# Substitutions in a minibinder against a bacterial transcriptional regulator

A tryptophan on a helix near the C-terminus is the most distinctive residue of the site studied here, a mostly helical surface of a bacterial transcriptional regulator. The binder is a 66-residue miniprotein.

Target sequence: MSEPFKQIAELDRLVHDSSRLAILTALAACTSADFLYLASLTGLSKGNLSSHLSKLEAGGLITIEKRFLGKKPNTLVSLTPEGRTAIDKHWGELERLRQDSASWRQ

Starting binder sequence: EEYLTREELIAAIAREALRNYKDPEVAYRAGRRVVFGAFGGSDEDEATLDRWFDRYFPAALRERQQ

In silico complex, binder last:
């Protein structure tokens, strides 16, 4: 029983969180984005999006700022330098697993 | 405040995949996986996601090669 099984388990977690990669990619392209935009973009429920953002914030990958735009409450989400590094790491994990498994061809 | 559409984000995903992988076939599969993981359960149909990704991935590849 070797390290490839551990790598497969890690990829399963990454794949399960592809919405996080979409969120991080949007933030990399826009620098920051408000909560309602991210919800519309991803198609996630507000609860599911909030859960993803909380995990990313806890990991130091994003910051969250609650503010007002005029009279409307607004939640601004921004990418940290650590978040940019995490994007590179997620893509690197996908490359390693492809080399270890032919099942990714489909 | 100009935000990306889903189509524009798919183009950005293609560029990110190509930034992270030198081999275009690896980048294509990785980028496509992120697109379908993020948007495959949304109100966008899969044919539309395929069409957008297959439009923007070759464009992003040409940009990288310059």
């Amino acid at each position: 029983m070797s390290e490839p099984f551990k790598q497969i388990a890690e990829l399963d977690r990454l794949v399960h969180d592809s919405s996080r990669l979409a969120i991080l990619t949007a933030l990399a392209a826009c620098t920051s984005a408000d909560f309602l935009y991210l919800a519309s973009l991803t198609g996630l429920s507000k609860g599911n999006l909030s859960s993803h953002l909380s995990k990313l914030e806890a990991g130091g990958l994003i910051t969250i700022e609650k503010r007002f735009l005029g009279k409307k409450p607004n939640t601004l989400v921004s990418l940290t330098p650590e978040g940019r590094t995490a994007i590179d790491k997620h893509w690197g994990e996908l490359e390693r697993l492809r080399q270890d498994s032919a099942s990714w061809r489909q | 405040e100009e935000y990306l559409t889903r189509e524009e984000l798919i183009a950005a995903i293609a560029r990110e995949a190509l930034r992270n992988y030198k081999d275009p076939e690896v980048a294509y599969r990785a980028g496509r996986r992120v697109v379908f993981g993020a948007f495959g359960g949304s109100d966008e149909d899969e044919a539309t996601l395929d069409r957008w990704f297959d439009r923007y991935f070759p464009a992003a590849l040409r940009e990288r090669q310059q």

All structures and effects described here are computed, and none has been confirmed by experiment.

In the starting model, that tryptophan, target Trp91, is surrounded by binder Ile13, Glu16, Ala17, Asn20, Tyr21, Ala30 and Val34. At the other end of the site, binder Tyr3, Leu4, Arg6 and Leu9 cover a patch that includes target Thr25, Tyr37 and Leu41. Each variant is made from, and compared with, the best design so far, called the parent sequence.

## 1. E16Q + A30M

The predicted effect of E16Q + A30M is strongly positive. In helix 1, binder Glu16 only rests against target Trp91, whereas Gln16 hydrogen-bonds to Thr25 and Trp91 and also touches Ile87. A neutral amide can both donate and accept hydrogen bonds, and it probably tolerates partial burial better than a carboxylate does.

In helix 2, binder Met30 gives up the alanine's contact with target Trp91 and extends to Leu94 and Arg98. Binder Asn20 also gains a hydrogen bond to target Asp88. The two substitutions cannot be credited separately, and both enter the parent sequence.

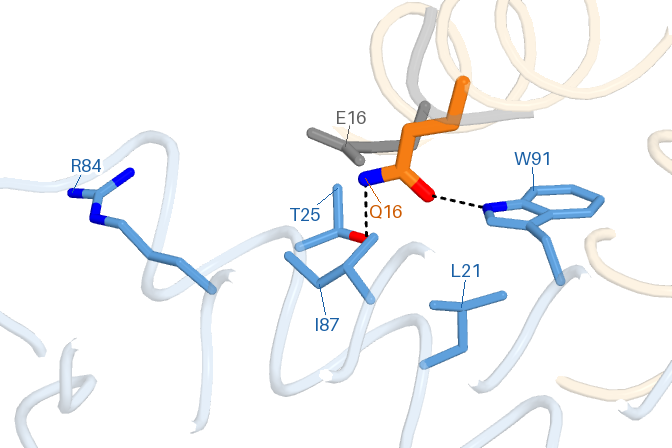
E16Q beside target Thr25, Ile87 and Trp91, with the old side chain gray, the new one orange and target residues blue. The close-ups each come from a single predicted structure, whose polar contacts are dashed; the discussion ignores those that don't recur across predictions.

## 2. Y3L + R6K

Y3L + R6K is expected to hurt. Binder Tyr3, in the N-terminal loop, lies against target Tyr37, which the leucine only grazes. Binder Arg6, in helix 1, hydrogen-bonds to the backbone of target Ser40 and Leu41, while lysine makes only marginal contact with them.

Lysine keeps the charge but lacks the broad guanidinium group that can span neighboring carbonyls, and leucine keeps hydrophobicity without a flat ring. Either loss could account for the result, and neither substitution is kept.

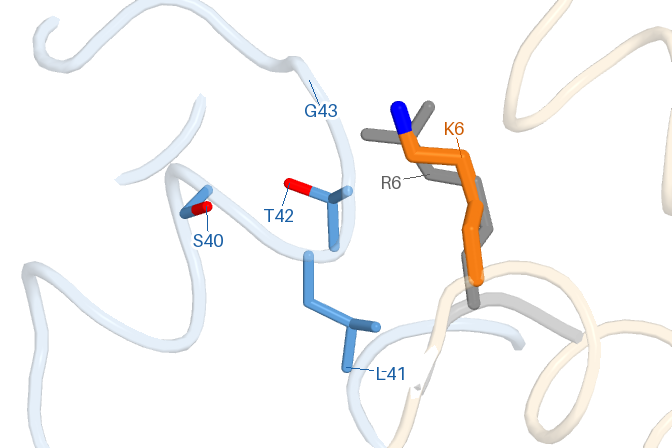
R6K beside target Ser40, Leu41, Thr42 and Gly43.

## 3. A38S

A38S is predicted to diminish binding sharply. Binder Ala38, in helix 2, sets its methyl group against target Ser18. With serine, no reliable complex emerges, so there are no new contacts to examine. The hydroxyl may be costly to bury in a close fit, and serine also favors helices less than alanine does. Ala38 stays.

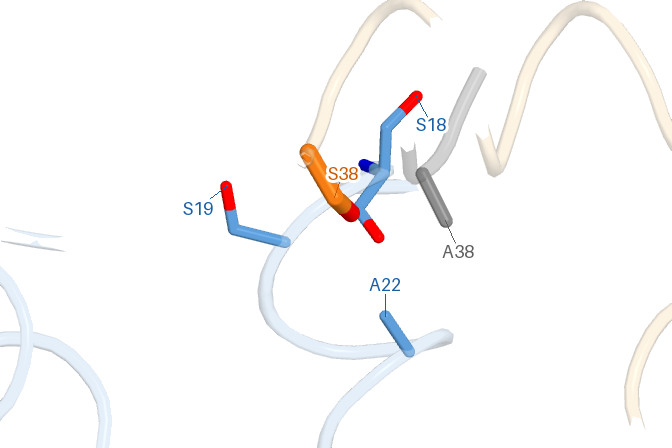
A38S near target Ser18, Ser19 and Ala22.

## 4. N20F

For N20F, the predicted effect is positive. Binder Asn20, at the end of helix 1, touches target Trp91 and hydrogen-bonds to Asp88. Phenylalanine gives up that bond and lies across Trp91, Gly92 and Glu95. Because glycine has no side chain, it leaves room for a ring to approach the target helix, and the added nonpolar contact plausibly outweighs the lost polar one.

Nearby, binder Tyr21 trades its hydrogen bond to the backbone of target Trp91 for one to Glu95. Phe20 is carried forward.

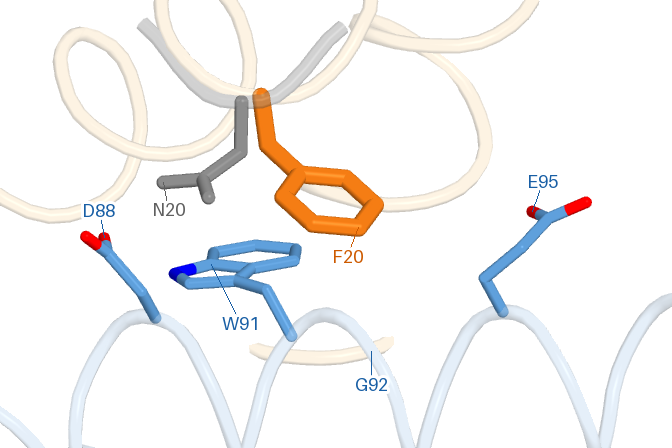
N20F with target Asp88, Trp91, Gly92 and Glu95.

## 5. Q16H + A17P

Q16H + A17P is expected to hurt severely. In the parent sequence, binder Gln16 hydrogen-bonds to target Thr25 and Trp91, and binder Ala17 sits against Trp91. The variant's placement on the target is uncertain.

Proline has no backbone NH and probably distorts helix 1 where it meets the tryptophan. The rigid histidine ring may also fail to reproduce the bonding geometry of glutamine. Their shares of the loss are unknown, and both are discarded.

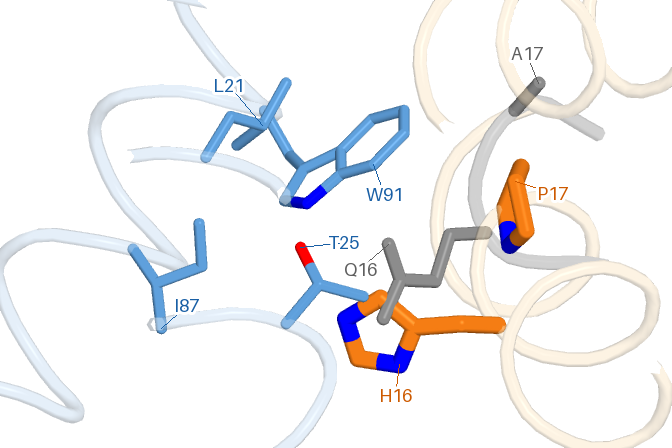
Q16H + A17P near target Leu21, Thr25, Ile87 and Trp91.

## 6. G41E

With G41E, the predicted effect is negative. Binder Gly41, in the loop after helix 2, just brushes target Gly43, and the glutamate finds no consistent partner. Farther away, binder Tyr3 loses target Cys30, Ala33 and its hydrogen bond to the Asp34 backbone, although binder Ile13 and Gln16 gain contact with target Thr25.

The local contacts do not explain the loss. Glycine may allow a loop conformation that helps position the binder, and it is retained.

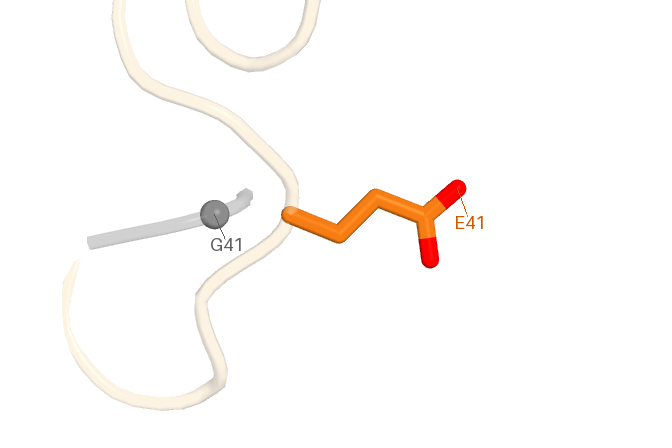
G41E, with the old binder laid onto the new pose and no target residue close enough to be drawn.

## 7. V26F

On this parent sequence, V26F is predicted to diminish binding greatly. Binder Val26, early in helix 2, lies at the fringe of the interface and makes slight contact with target Arg98. The phenylalanine variant yields no dependable model of the complex. A possible reason is that the larger ring cannot be accommodated among its present neighbors, which include binder Tyr21. The substitution is not adopted here.

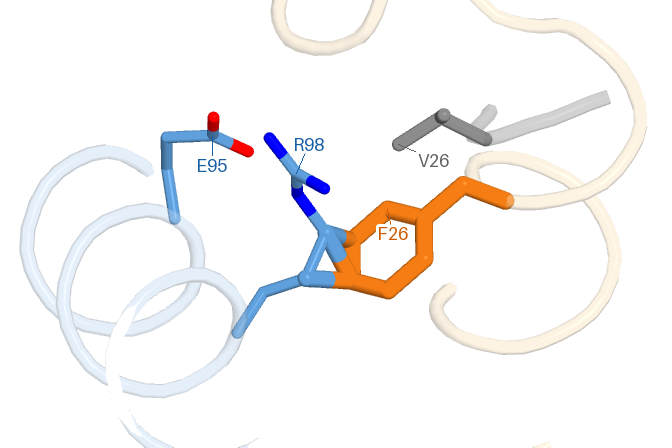
V26F near target Glu95 and Arg98.

## 8. L4Y + Q16M

L4Y + Q16M has a large negative predicted effect. Binder Leu4, in the N-terminal loop, touches target Ala29 and uses its backbone to hydrogen-bond with Tyr37. Binder Gln16 supplies the hydrogen bonds to target Thr25 and Trp91.

The variant has no well-defined bound position. Methionine resembles glutamine in length but cannot replace its amide, while tyrosine may be too bulky for the space that leucine fills. Either could be responsible, and the parent sequence is unchanged.

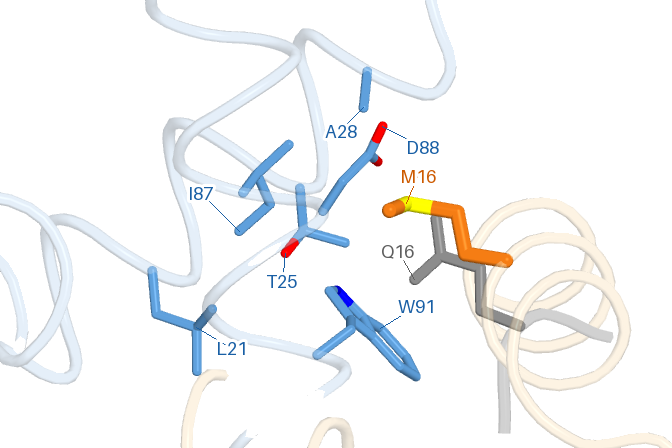
Q16M with target Thr25, Ile87, Asp88 and Trp91.

## 9. Y3R

Y3R is expected to hurt. Binder Tyr3 contacts target Cys30, Ala33 and Tyr37 and hydrogen-bonds to the backbone of Asp34. Arginine keeps only the contact with Tyr37 and forms no salt bridge with Asp34. Binder Arg6 also loses its hydrogen bond to the backbone of target Ser40.

This single substitution suggests that the patch suits a flat aromatic side chain better than a flexible, charged one. Tyr3 remains.

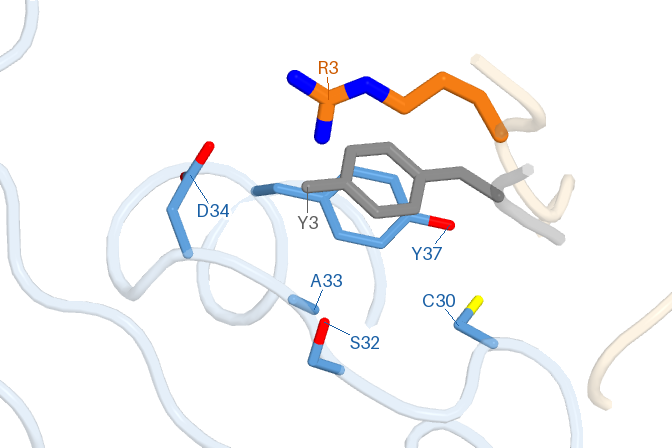
Y3R beside target Cys30, Ala33, Asp34 and Tyr37.

## 10. L9I + G37A

The pair L9I + G37A is predicted to diminish binding markedly. Binder Leu9, in helix 1, fits against target Thr25, Ala26 and Leu41. Binder Gly37, in helix 2, passes lightly over target Val15, Ser18 and Ser19.

The complex cannot be modelled with confidence after these changes, so the explanation is tentative. Isoleucine branches closer to the backbone and may fit the leucine's space poorly, while an added methyl at position 37 may crowd the target. Neither is kept.

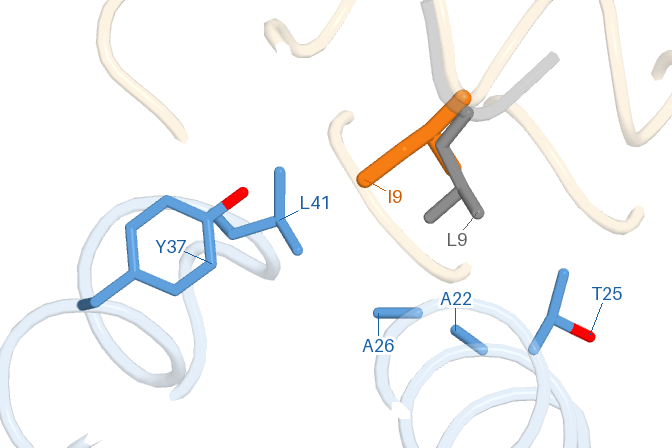
L9I among target Ala22, Thr25, Ala26, Tyr37 and Leu41.

## 11. Y3K + L4H + R6E

Y3K + L4H + R6E is expected to hurt substantially. In the parent sequence, these binder positions hold the stretch of target from Ala29 to Leu41. The variant gives no trustworthy binding arrangement.

Lysine removes the aromatic ring at position 3, and histidine makes position 4 more polar. Glutamate at position 6 cannot donate hydrogen bonds to the backbone of target Ser40 and Leu41. The individual effects are unresolved, and all three substitutions are dropped.

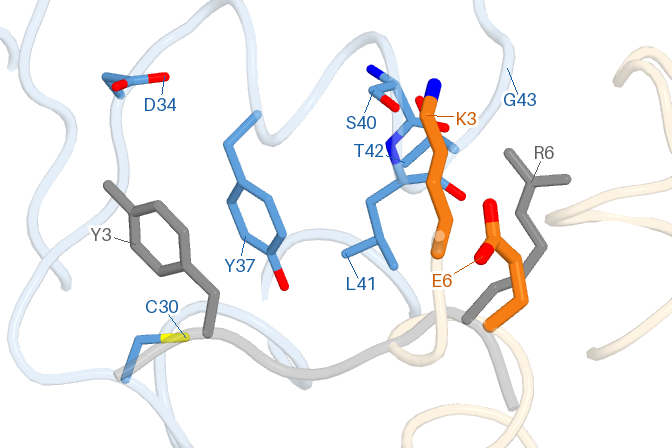
Y3K and R6E near target Asp34, Tyr37, Ser40 and Leu41, with the variant laid onto the earlier design's pose.

## 12. E1S + Y21L + V26F

E1S + Y21L + V26F is predicted to boost binding. Binder position 1 has no stable target contact as either glutamate or serine. In the loop after helix 1, Leu21 loses the tyrosine's hydrogen bond to target Glu95 but keeps contact with Trp91 and Glu95 and adds Leu94. Binder Phe26 now lies against target Leu94 and Arg98, and the backbone of binder Lys22 gains a hydrogen bond to Glu95.

V26F alone was strongly unfavorable in variant 7, so its effect depends on context. The smaller residue at position 21 may make room for the ring, letting both gather around target Leu94. No variant isolates that pairing, and all three substitutions are carried forward.

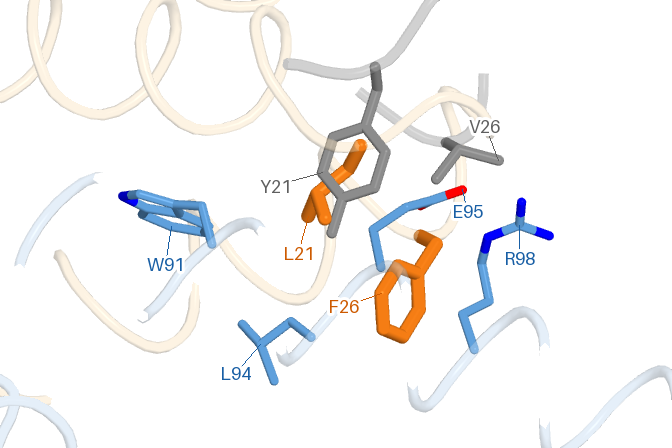
Y21L + V26F with target Trp91, Leu94, Glu95 and Arg98.

## 13. K22E

The predicted effect of K22E is roughly neutral. Both lysine and glutamate at this binder loop position hydrogen-bond to target Glu95 through the backbone. Glutamate adds a salt bridge with target Arg98 but also brings its negative charge close to Glu95. The attraction and repulsion may cancel, and the parent sequence keeps Lys22.

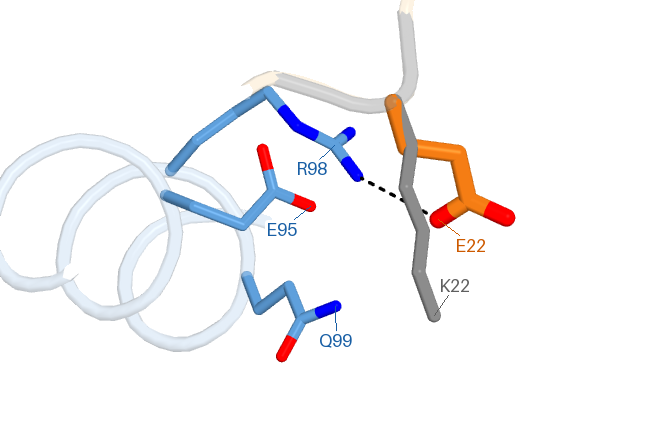
K22E near target Glu95, Arg98 and Gln99.

## 14. L9Q

A steep drop in binding is predicted for L9Q. Binder Leu9 covers the largely nonpolar surface formed by target Thr25, Ala26 and Leu41, and with glutamine the binder has no convincing placement. Burying an amide without suitable hydrogen-bond partners is the likely cost. Unlike variant 10, this one changes position 9 alone, and it supports keeping the leucine.

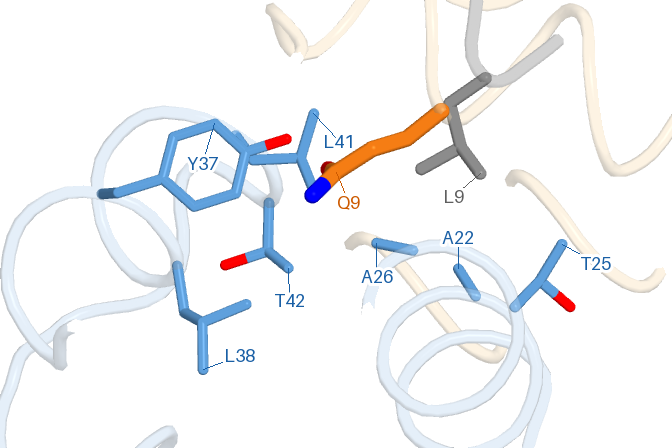
L9Q near target Thr25, Ala26 and Leu41, with the variant laid onto the earlier design's pose.

## 15. E2N

E2N is expected neither to help nor to hurt appreciably. Glutamate and asparagine at this position in the binder's N-terminal loop both skim target Cys30. The charge appears to matter little at so peripheral a site, and Glu2 is left in place.

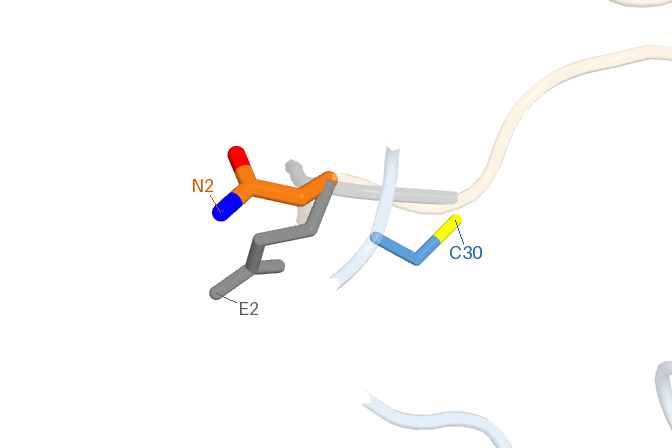
E2N beside target Cys30.

## 16. Y56E

Y56E carries a strongly negative predicted effect. Binder position 56, in helix 3, has no persistent target contact with either side chain. Even so, binder Tyr3 loses its hydrogen bond to the backbone of target Asp34, and binder Arg6 loses those to Ser40 and Leu41.

The effect is therefore probably indirect. The tyrosine may support the packing of the binder's own helices, which a charged side chain could disturb. The substitution is rejected.

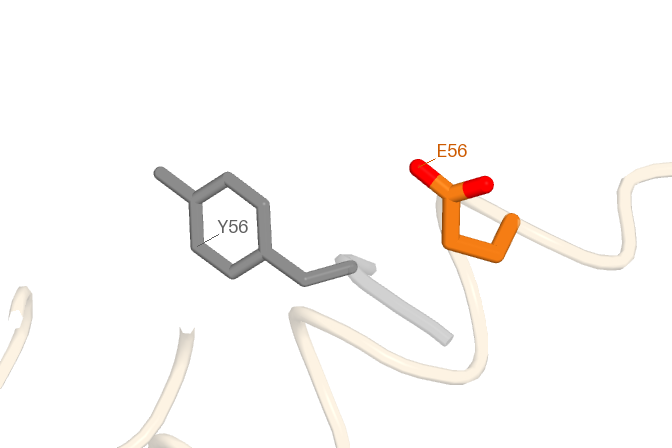
Y56E, with the old binder laid onto the new pose and no target residue near enough to be drawn.

## The final design

The best design is variant 12, which differs from the start by E1S + E16Q + N20F + Y21L + V26F + A30M. Its interface is modelled with confidence, and it is predicted to bind far better than the starting design.

Final binder sequence: SEYLTREELIAAIARQALRFLKDPEFAYRMGRRVVFGAFGGSDEDEATLDRWFDRYFPAALRERQQ

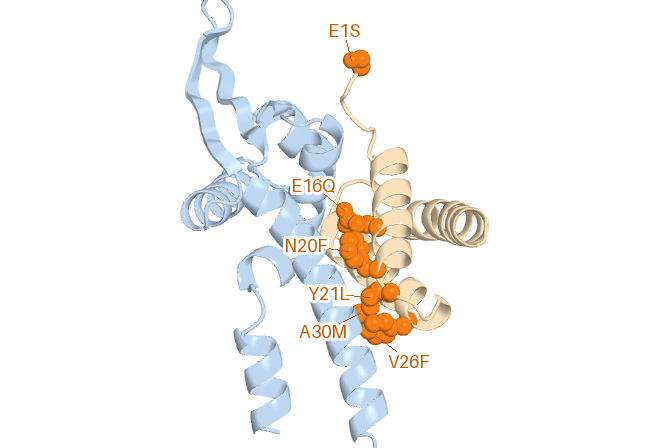
The whole final complex, with the target pale blue, the binder pale orange and the side chains that differ from the start as orange spheres.

## What the target wants from a binder

The predictions favor nonpolar coverage of target Trp91 and Leu94, supplied by binder Ala17, Phe20, Leu21, Phe26, Met30 and Val34. Beside this cluster, a neutral amide at binder position 16 can hydrogen-bond to both target Thr25 and Trp91. Phenylalanine at binder position 26 is favored only in the background that includes Leu21.

At the other end of the site, the models favor binder Tyr3 against target Tyr37, Leu4 beside Ala29, Arg6 at the backbone of Ser40 and Leu41, and Leu9 over Thr25, Ala26 and Leu41. Where binder helix 2 passes target Ser18, they favor keeping the small Gly37 and Ala38. Binder positions 2 and 22 tolerate the charge changes tried.

The predictions argue against polar replacements for binder Leu9 or Ala38, loss of the ring at position 3 and, less directly, proline within helix 1. They also disfavor glutamate in place of binder Gly41 or Tyr56, residues that have little or no contact with the target but may maintain the binder's shape.